Biochemist: The target is a cupin type-2 domain-containing protein from Synechococcales, possibly just one domain of it. Its sequence is: MISKLIGATTVSLLFLFPGPALASPDPIIEELVSVNKTLGGRTVVYPKGTPEMRVYRVTLDPGAKIPLHTHPSPVVVYLQQGTLTNIRVVDGVEVFDTIEANSGFLEGSPQEPHYIINNGTKPAISIVTFASVEGMPNMIKVD

Our starting design is a 92-residue minibinder: MSAEERLEKKAKELRELLKKELGGKDYEDFGIEIEIELSKDERGRLKPQIRVAVPLSASEEVREKARALERVIVKFIKENLDELEKIVKELQ

Modelled complex:
Amino acid sequence: MISKLIGATTVSLLFLFPGPALASPDPIIEELVSVNKTLGGRTVVYPKGTPEMRVYRVTLDPGAKIPLHTHPSPVVVYLQQGTLTNIRVVDGVEVFDTIEANSGFLEGSPQEPHYIINNGTKPAISIVTFASVEGMPNMIKVD
Amino acid sequence: MSAEERLEKKAKELRELLKKELGGKDYEDFGIEIEIELSKDERGRLKPQIRVAVPLSASEEVREKARALERVIVKFIKENLDELEKIVKELQ
């Protein structure tokens, strides 16, 4: 003996609009820089202290120069536009490393004095990220 | 021509342009060393690596020559981008 309570439930049609497949673009994710060695082949060490990440846009017009220096913290450079020449002073030699637009490199070894010139014909525009700590300078001038 | 032969032809073309820039001398005569490595990045685009080494004792005149040679190399790679990408693809 089976007793059924059958309630007639009024089914409300939920108008879920399965709209036409609108082109909802997925994010475009482009890796700009992924590096673990400096141009000179050295590893870097994150400094100890209260973290402070710093990001700059740096523009060097043709012929402009950043004088000889080192970095006390890791520095990632992404070159958006133009060409840069990084010049490392190593064992009595200046070594030119050419940086093309849409590429990047790592700096940040105290043993790697270098300077940077724009030896090209267009402004060089880069995004420079310092993995630094509070109170630490971005660069140390070398005479 | 094989990819290797086309690469060698391009290398000869570039060396002649560098020699012309130096008034008919080779860059080694000034103590300048040049290394150009061609590879592809993760997206399959040509990734040139250009290195020019100059003795620290070199005169400013020699340093200016090295800068001029770098400009010639950059221009050459840009002007030959499609062919160099094709060559590198075929050498893989």
């Amino acid at each position: 003996m089976i007793s059924k309570l059958i309630g007639a439930t009024t089914v409300s049609l939920l108008f879920l609009f399965p709209g036409p497949a609108l082109a909802s673009p997925d994010p475009i994710i482009e890796e700009l820089v992924s590096v673990n060695k400096t141009l000179g082949g050295r590893t870097v060490v994150y400094p100890k202290g209260t973290p402070e990440m710093r990001v700059y846009r740096v523009t060097l017009d043709p012929g402009a120069k950043i004088p000889l220096h080192t970095h006390p913290s890791p520095v990632v450079v992404y070159l958006q536009q133009g060409t840069l020449t990084n010049i490392r002073v190593v064992d009595g030699v200046e070594v030119f490393d050419t940086i093309e637009a849409n590429s990047g490199f790592l700096e940040g070894s105290p043993q790697e004095p270098h300077y940077i010139i724009n030896n090209g014909t267009k402004p060089a525009i880069s995004i420079v990220t310092f993995a630094s700590v509070e109170g630490m300078p971005n660069m140390i001038k070398v005479d | 021509m094989s990819a290797e032969e086309r690469l060698e032809k391009k290398a000869k073309e570039l060396r002649e342009l560098l020699k012309k820039e130096l008034g008919g001398k080779d860059y080694e005569d000034f103590g300048i060393e040049i290394e150009i490595e061609l590879s592809k990045d993760e997206r399959g685009r040509l990734k040139p690596q250009i290195r020019v080494a100059v003795p620290l004792s070199a005169s400013e005149e020699v340093r200016e020559k090295a800068r001029a040679l770098e400009r010639v190399i950059v221009k050459f790679i840009k002007e030959n981008l499609d062919e160099l990408e094709k060559i590198v693809k075929e050498l893989q």

Where does it sit on the target?

Structural biologist: Along an exposed strand. The binder's second strand pairs with the backbone of target E94, F96 and T98, while its second helix lies over the neighboring side chains. All structures and binding effects here are predictions, and experiments might disagree.

Biochemist: The first trial is A53F, in that binder strand. The alanine only grazes target V93, E94 and V95. What happens?

Structural biologist: Computed binding goes up sharply, making this the incumbent, the best design so far and the base for the next mutation. F53 packs against target V93 and V95, probably covering a hydrophobic patch that alanine is too small to bury.

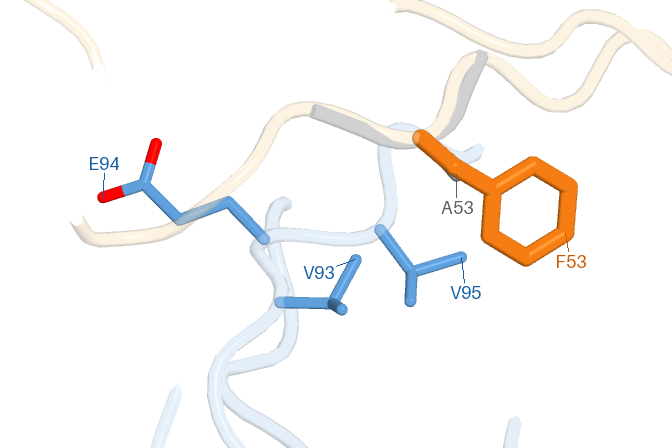
A53F beside target V93, E94 and V95, with the old side chain gray, the new one orange and target residues blue. In every panel, a dashed line is a polar contact in that particular model; the text follows the consensus of the predictions, so the two can differ.

Biochemist: Binder E42, in a loop, lies near another negative charge, target E31. What does E42D do?

Structural biologist: It ranks about the same, so E42 stays. Aspartate is still close to E31, and shortening the acid presumably leaves any repulsion in place.

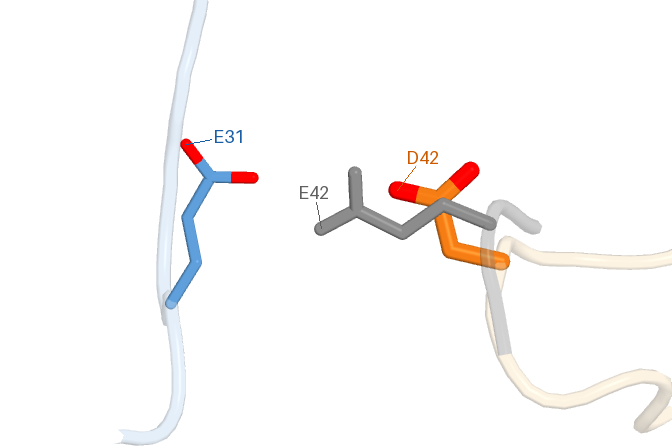
E42D beside target E31.

Biochemist: In the binder strand, V52 pairs with the backbone of target F96 and rests against that residue. How about V52M?

Structural biologist: It ranks far higher and joins F53 in the incumbent. Methionine makes the same kinds of contact with F96, and binder R51 now packs against target V95. A longer, flexible side chain may let the strands settle together better, though the contacts alone hardly explain so large a gain.

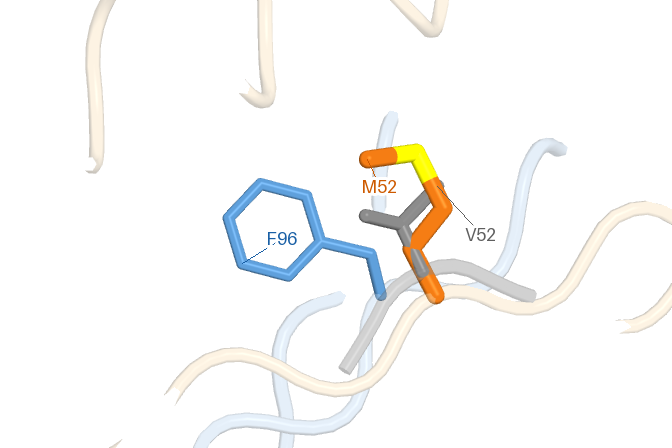
V52M beside target F96.

Biochemist: On the binder's second helix, E70 hydrogen-bonds to target T85, T98 and N119 and packs against the threonines. What comes of E70N?

Structural biologist: The calculation strongly disfavors it. Asparagine still bonds to T98 and N119, but loses the T85 bond and the packing. A shorter, neutral group seems a poor match for this cluster of hydrogen-bond donors.

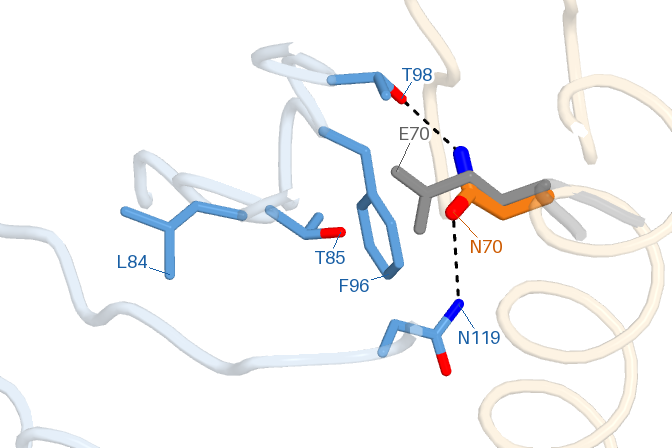
E70N among target L84, T85, F96, T98 and N119.

Biochemist: And E70Q, replacing the same glutamate between target T85, T98 and N119?

Structural biologist: That ranks far worse than the incumbent. The binder adopts a different pose, with Q70 bonding to target R88 and D97 and touching V95. Glutamine has glutamate's length, so the original site probably depends on the charged carboxylate as an acceptor.

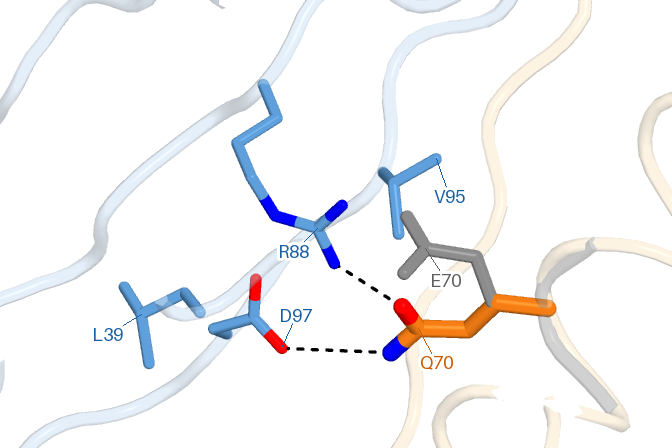
E70Q near target L39, R88, V95 and D97, with the old binder laid onto the new pose.

Biochemist: Next along the helix, binder R71 hydrogen-bonds to target N119 and leans on it. How does R71Q fare?

Structural biologist: Computed binding goes down, so arginine stays. Glutamine still packs against N119, with its hydrogen bond now going to the backbone. Arginine's longer reach may suit this target loop better.

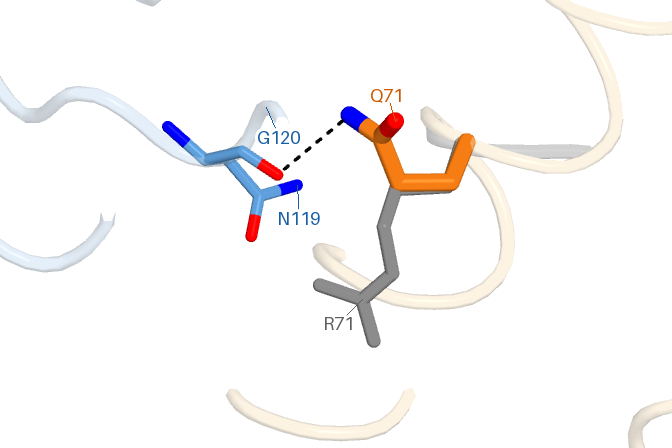
R71Q beside target N119 and G120.

Biochemist: In the binder strand, R51 forms a salt bridge with target D97, bonds to the L39 backbone and touches V95, while lying near the positive R88. What about R51Y?

Structural biologist: It is expected to be a much weaker binder. The pose shifts, and tyrosine only brushes target F96 and D97. Losing the salt bridge and backbone bond likely outweighs any relief from repulsion by R88.

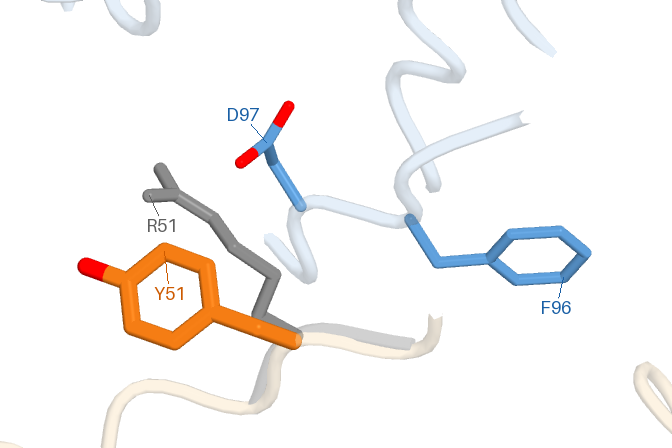
R51Y near target F96 and D97, with the old binder superimposed on the new pose.

Biochemist: Binder M52 pairs with and packs against target F96. What happens with M52W?

Structural biologist: It ranks lower. Tryptophan keeps the F96 contacts and adds a hydrogen bond to target T98, but the pose moves. Binder E42 picks up target S12 and L14, while binder A66 loses target F96 and binder R67 loses target I117. The bulky ring may be pushing the helix away.

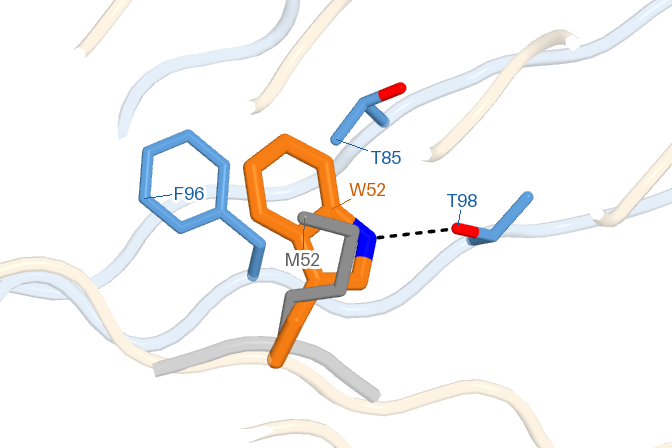
M52W near target T85, F96 and T98, with the old binder laid onto the new pose.

Biochemist: Back to binder E70, with its bonds to target T85, T98 and N119. How does E70D compare?

Structural biologist: Computed binding drops steeply. Aspartate retains the charge and those hydrogen bonds, but no longer packs against T85. That is a small visible change for such a loss. Together with the amide variants, it suggests that both length and charge matter.

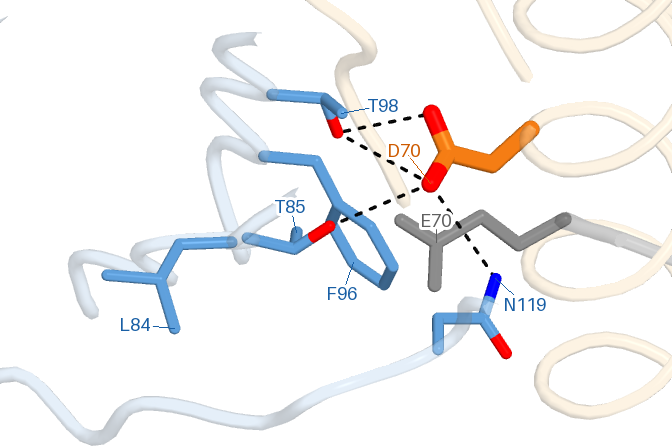
E70D among target L84, T85, F96, T98 and N119.

Biochemist: In the incumbent's helix, R67 lies against target I117 and N119, and its backbone bonds to N119. What does R67K give?

Structural biologist: A design that ranks worse. In a shifted pose, lysine bonds to the backbone of target L39 and sits near the like charge of R88. Positive charge alone apparently does not preserve arginine's packing.

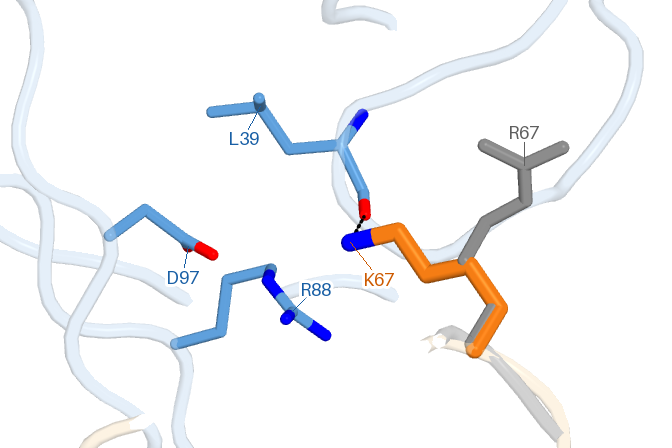
R67K near target L39, R88 and D97, with the old binder overlaid on the new pose.

Biochemist: And R67Q, at that same contact with target I117 and N119?

Structural biologist: Computed binding is essentially unchanged, and the incumbent stands. The pose shifts, yet glutamine keeps the packing and the backbone bond. This suggests the position does not need a charge.

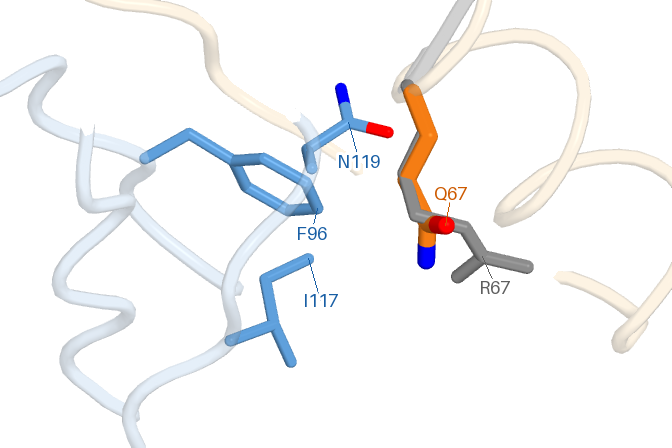
R67Q beside target F96, I117 and N119.

Biochemist: V54, in the binder strand, pairs with the backbone of target E94 and touches F96. How does V54M do?

Structural biologist: The calculation disfavors it. Those contacts persist, so they don't explain the loss. The pose does shift, perhaps to accommodate the longer side chain.

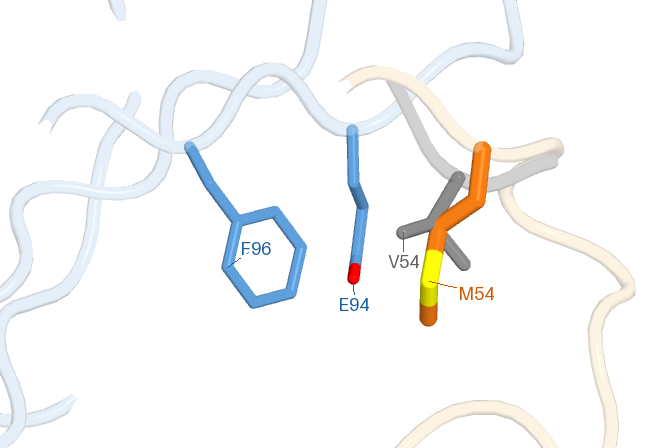
V54M beside target E94 and F96.

Biochemist: What about M52Q, where the binder's methionine lies against target F96?

Structural biologist: It ranks about level, so M52 stays. Glutamine preserves the backbone pairing and the packing. Since valine and tryptophan both trail methionine, a slender, flexible shape seems more important here than hydrophobicity.

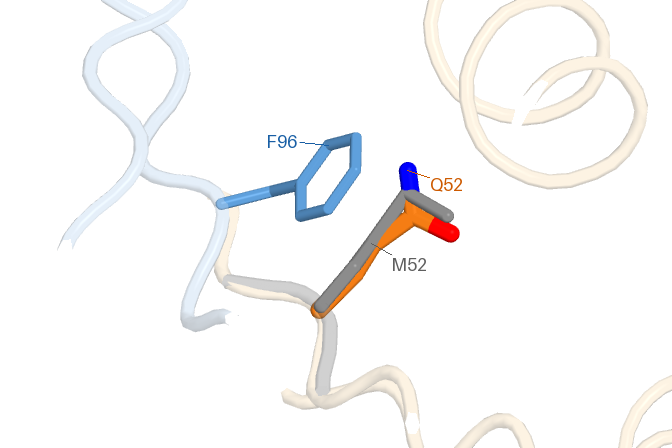
M52Q beside target F96.

Biochemist: Binder R63, on the helix, packs against target E94 and forms a salt bridge with it. What follows from R63F?

Structural biologist: It ranks far lower. Phenylalanine gives up E94 and contacts target F96 instead. The aromatic packing apparently cannot replace the charge pair.

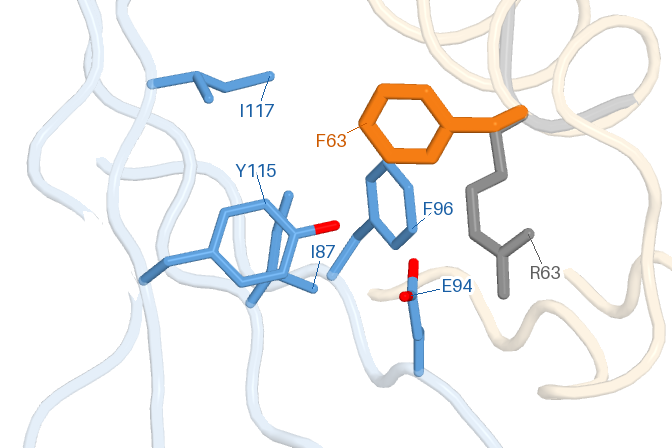
R63F near target I87, E94, F96, Y115 and I117, with the old binder laid onto the new pose.

Biochemist: Returning to binder R51, which reaches target L39, V95 and D97, what does R51N do?

Structural biologist: Computed binding falls a long way. Asparagine makes only glancing contact with target F96 and D97, the pose shifts, and binder R43 stops packing against target E30. As with tyrosine, the likely problem is losing a long, positive side chain.

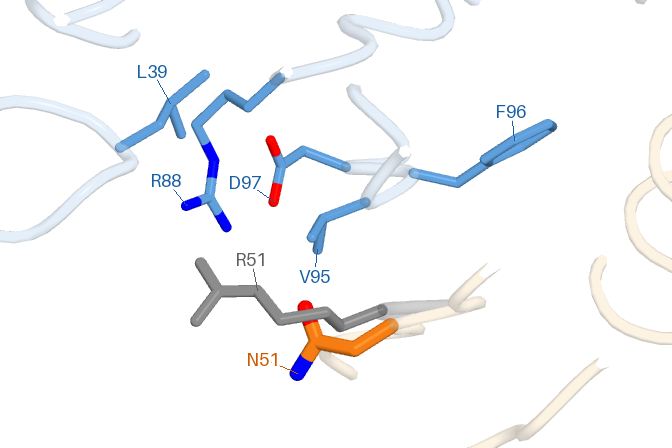
R51N among target L39, R88, V95, F96 and D97.

Biochemist: Binder R67 rests on target I117 and N119. How does R67L fare?

Structural biologist: It is expected to be a stronger binder and becomes the incumbent. Leucine keeps that packing and the backbone bond to N119, and also reaches target F96. With glutamine tolerated and lysine disfavored, this spot appears to reward nonpolar coverage of F96 and I117 more than charge.

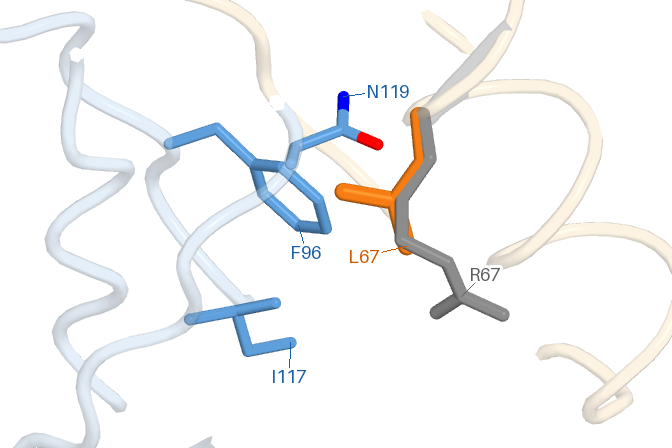
R67L beside target F96, I117 and N119.

Biochemist: On that design, V54 still pairs with target E94 and touches F96. What about V54L?

Structural biologist: The ranking hardly moves, so valine stays. Leucine makes the same contacts. Branched aliphatic residues may fit here better than methionine, although that mutation is judged against an earlier incumbent.

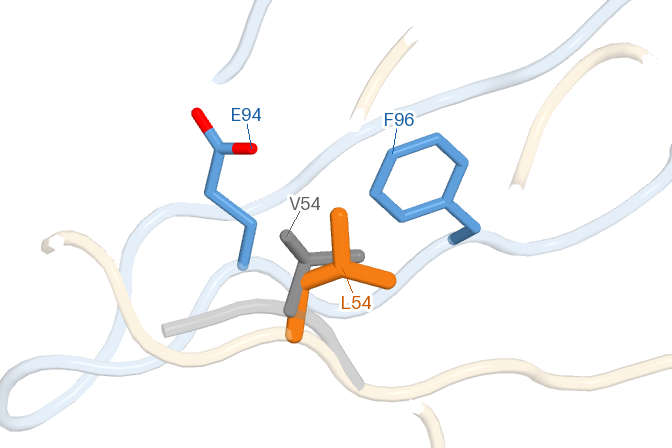
V54L beside target E94 and F96.

Biochemist: Binder R45, in the second strand, only skims target E30. What does R45K change?

Structural biologist: Computed binding holds steady, and the mutation is not kept. Lysine has no persistent contact with the target, so this position is probably peripheral.

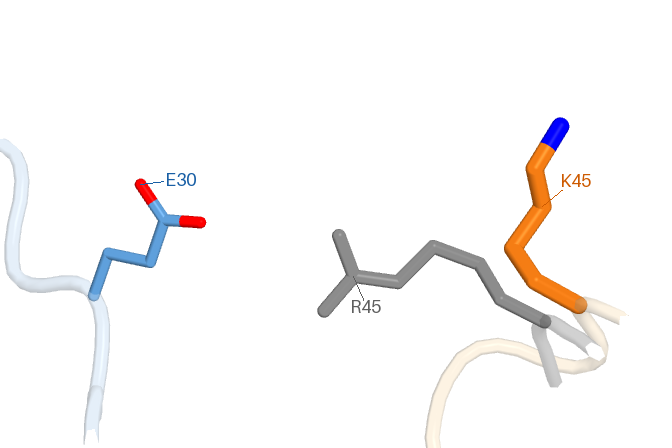
R45K beside target E30.

Biochemist: Which design is best overall?

Structural biologist: The one carrying V52M, A53F and R67L. It ranks far better than the start, and its interface is predicted with confidence. Its sequence is: MSAEERLEKKAKELRELLKKELGGKDYEDFGIEIEIELSKDERGRLKPQIRMFVPLSASEEVREKALALERVIVKFIKENLDELEKIVKELQ

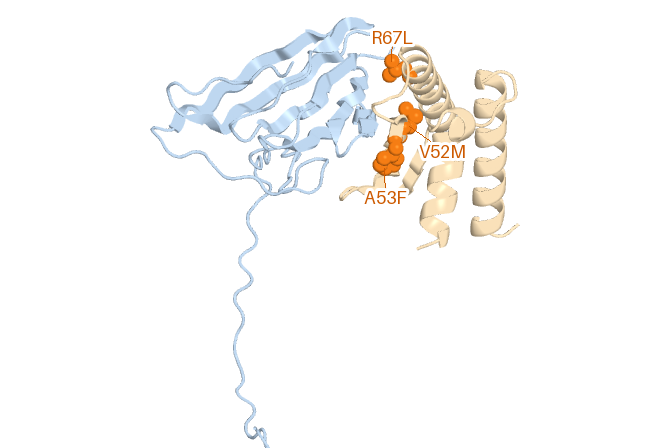
The final complex, with the target pale blue, the binder pale orange and side chains that differ from the start as orange spheres.

Biochemist: So what does this target want from a binder?

Structural biologist: The predictions favor backbone pairing from binder positions 50, 52, 54 and 56 to target T98, F96, E94 and G92. Along that stretch, they prefer phenylalanine at 53 to cover target V93 and V95, a flexible methionine or glutamine at 52, and valine or leucine at 54. On the helix, they favor leucine at 67 against target F96 and I117.

Around this core, they favor long, charged binder residues: R51 for target D97 and the L39 backbone, R63 for target E94, E70 for target T85, T98 and N119, and R71 for target N119. They argue against giving up those salt bridges, shortening or neutralizing binder E70, and placing tryptophan at 52, methionine at 54, lysine at 67 or glutamine at 71. Even a mutation that conserves charge can lower computed binding when the side chain's reach or shape changes.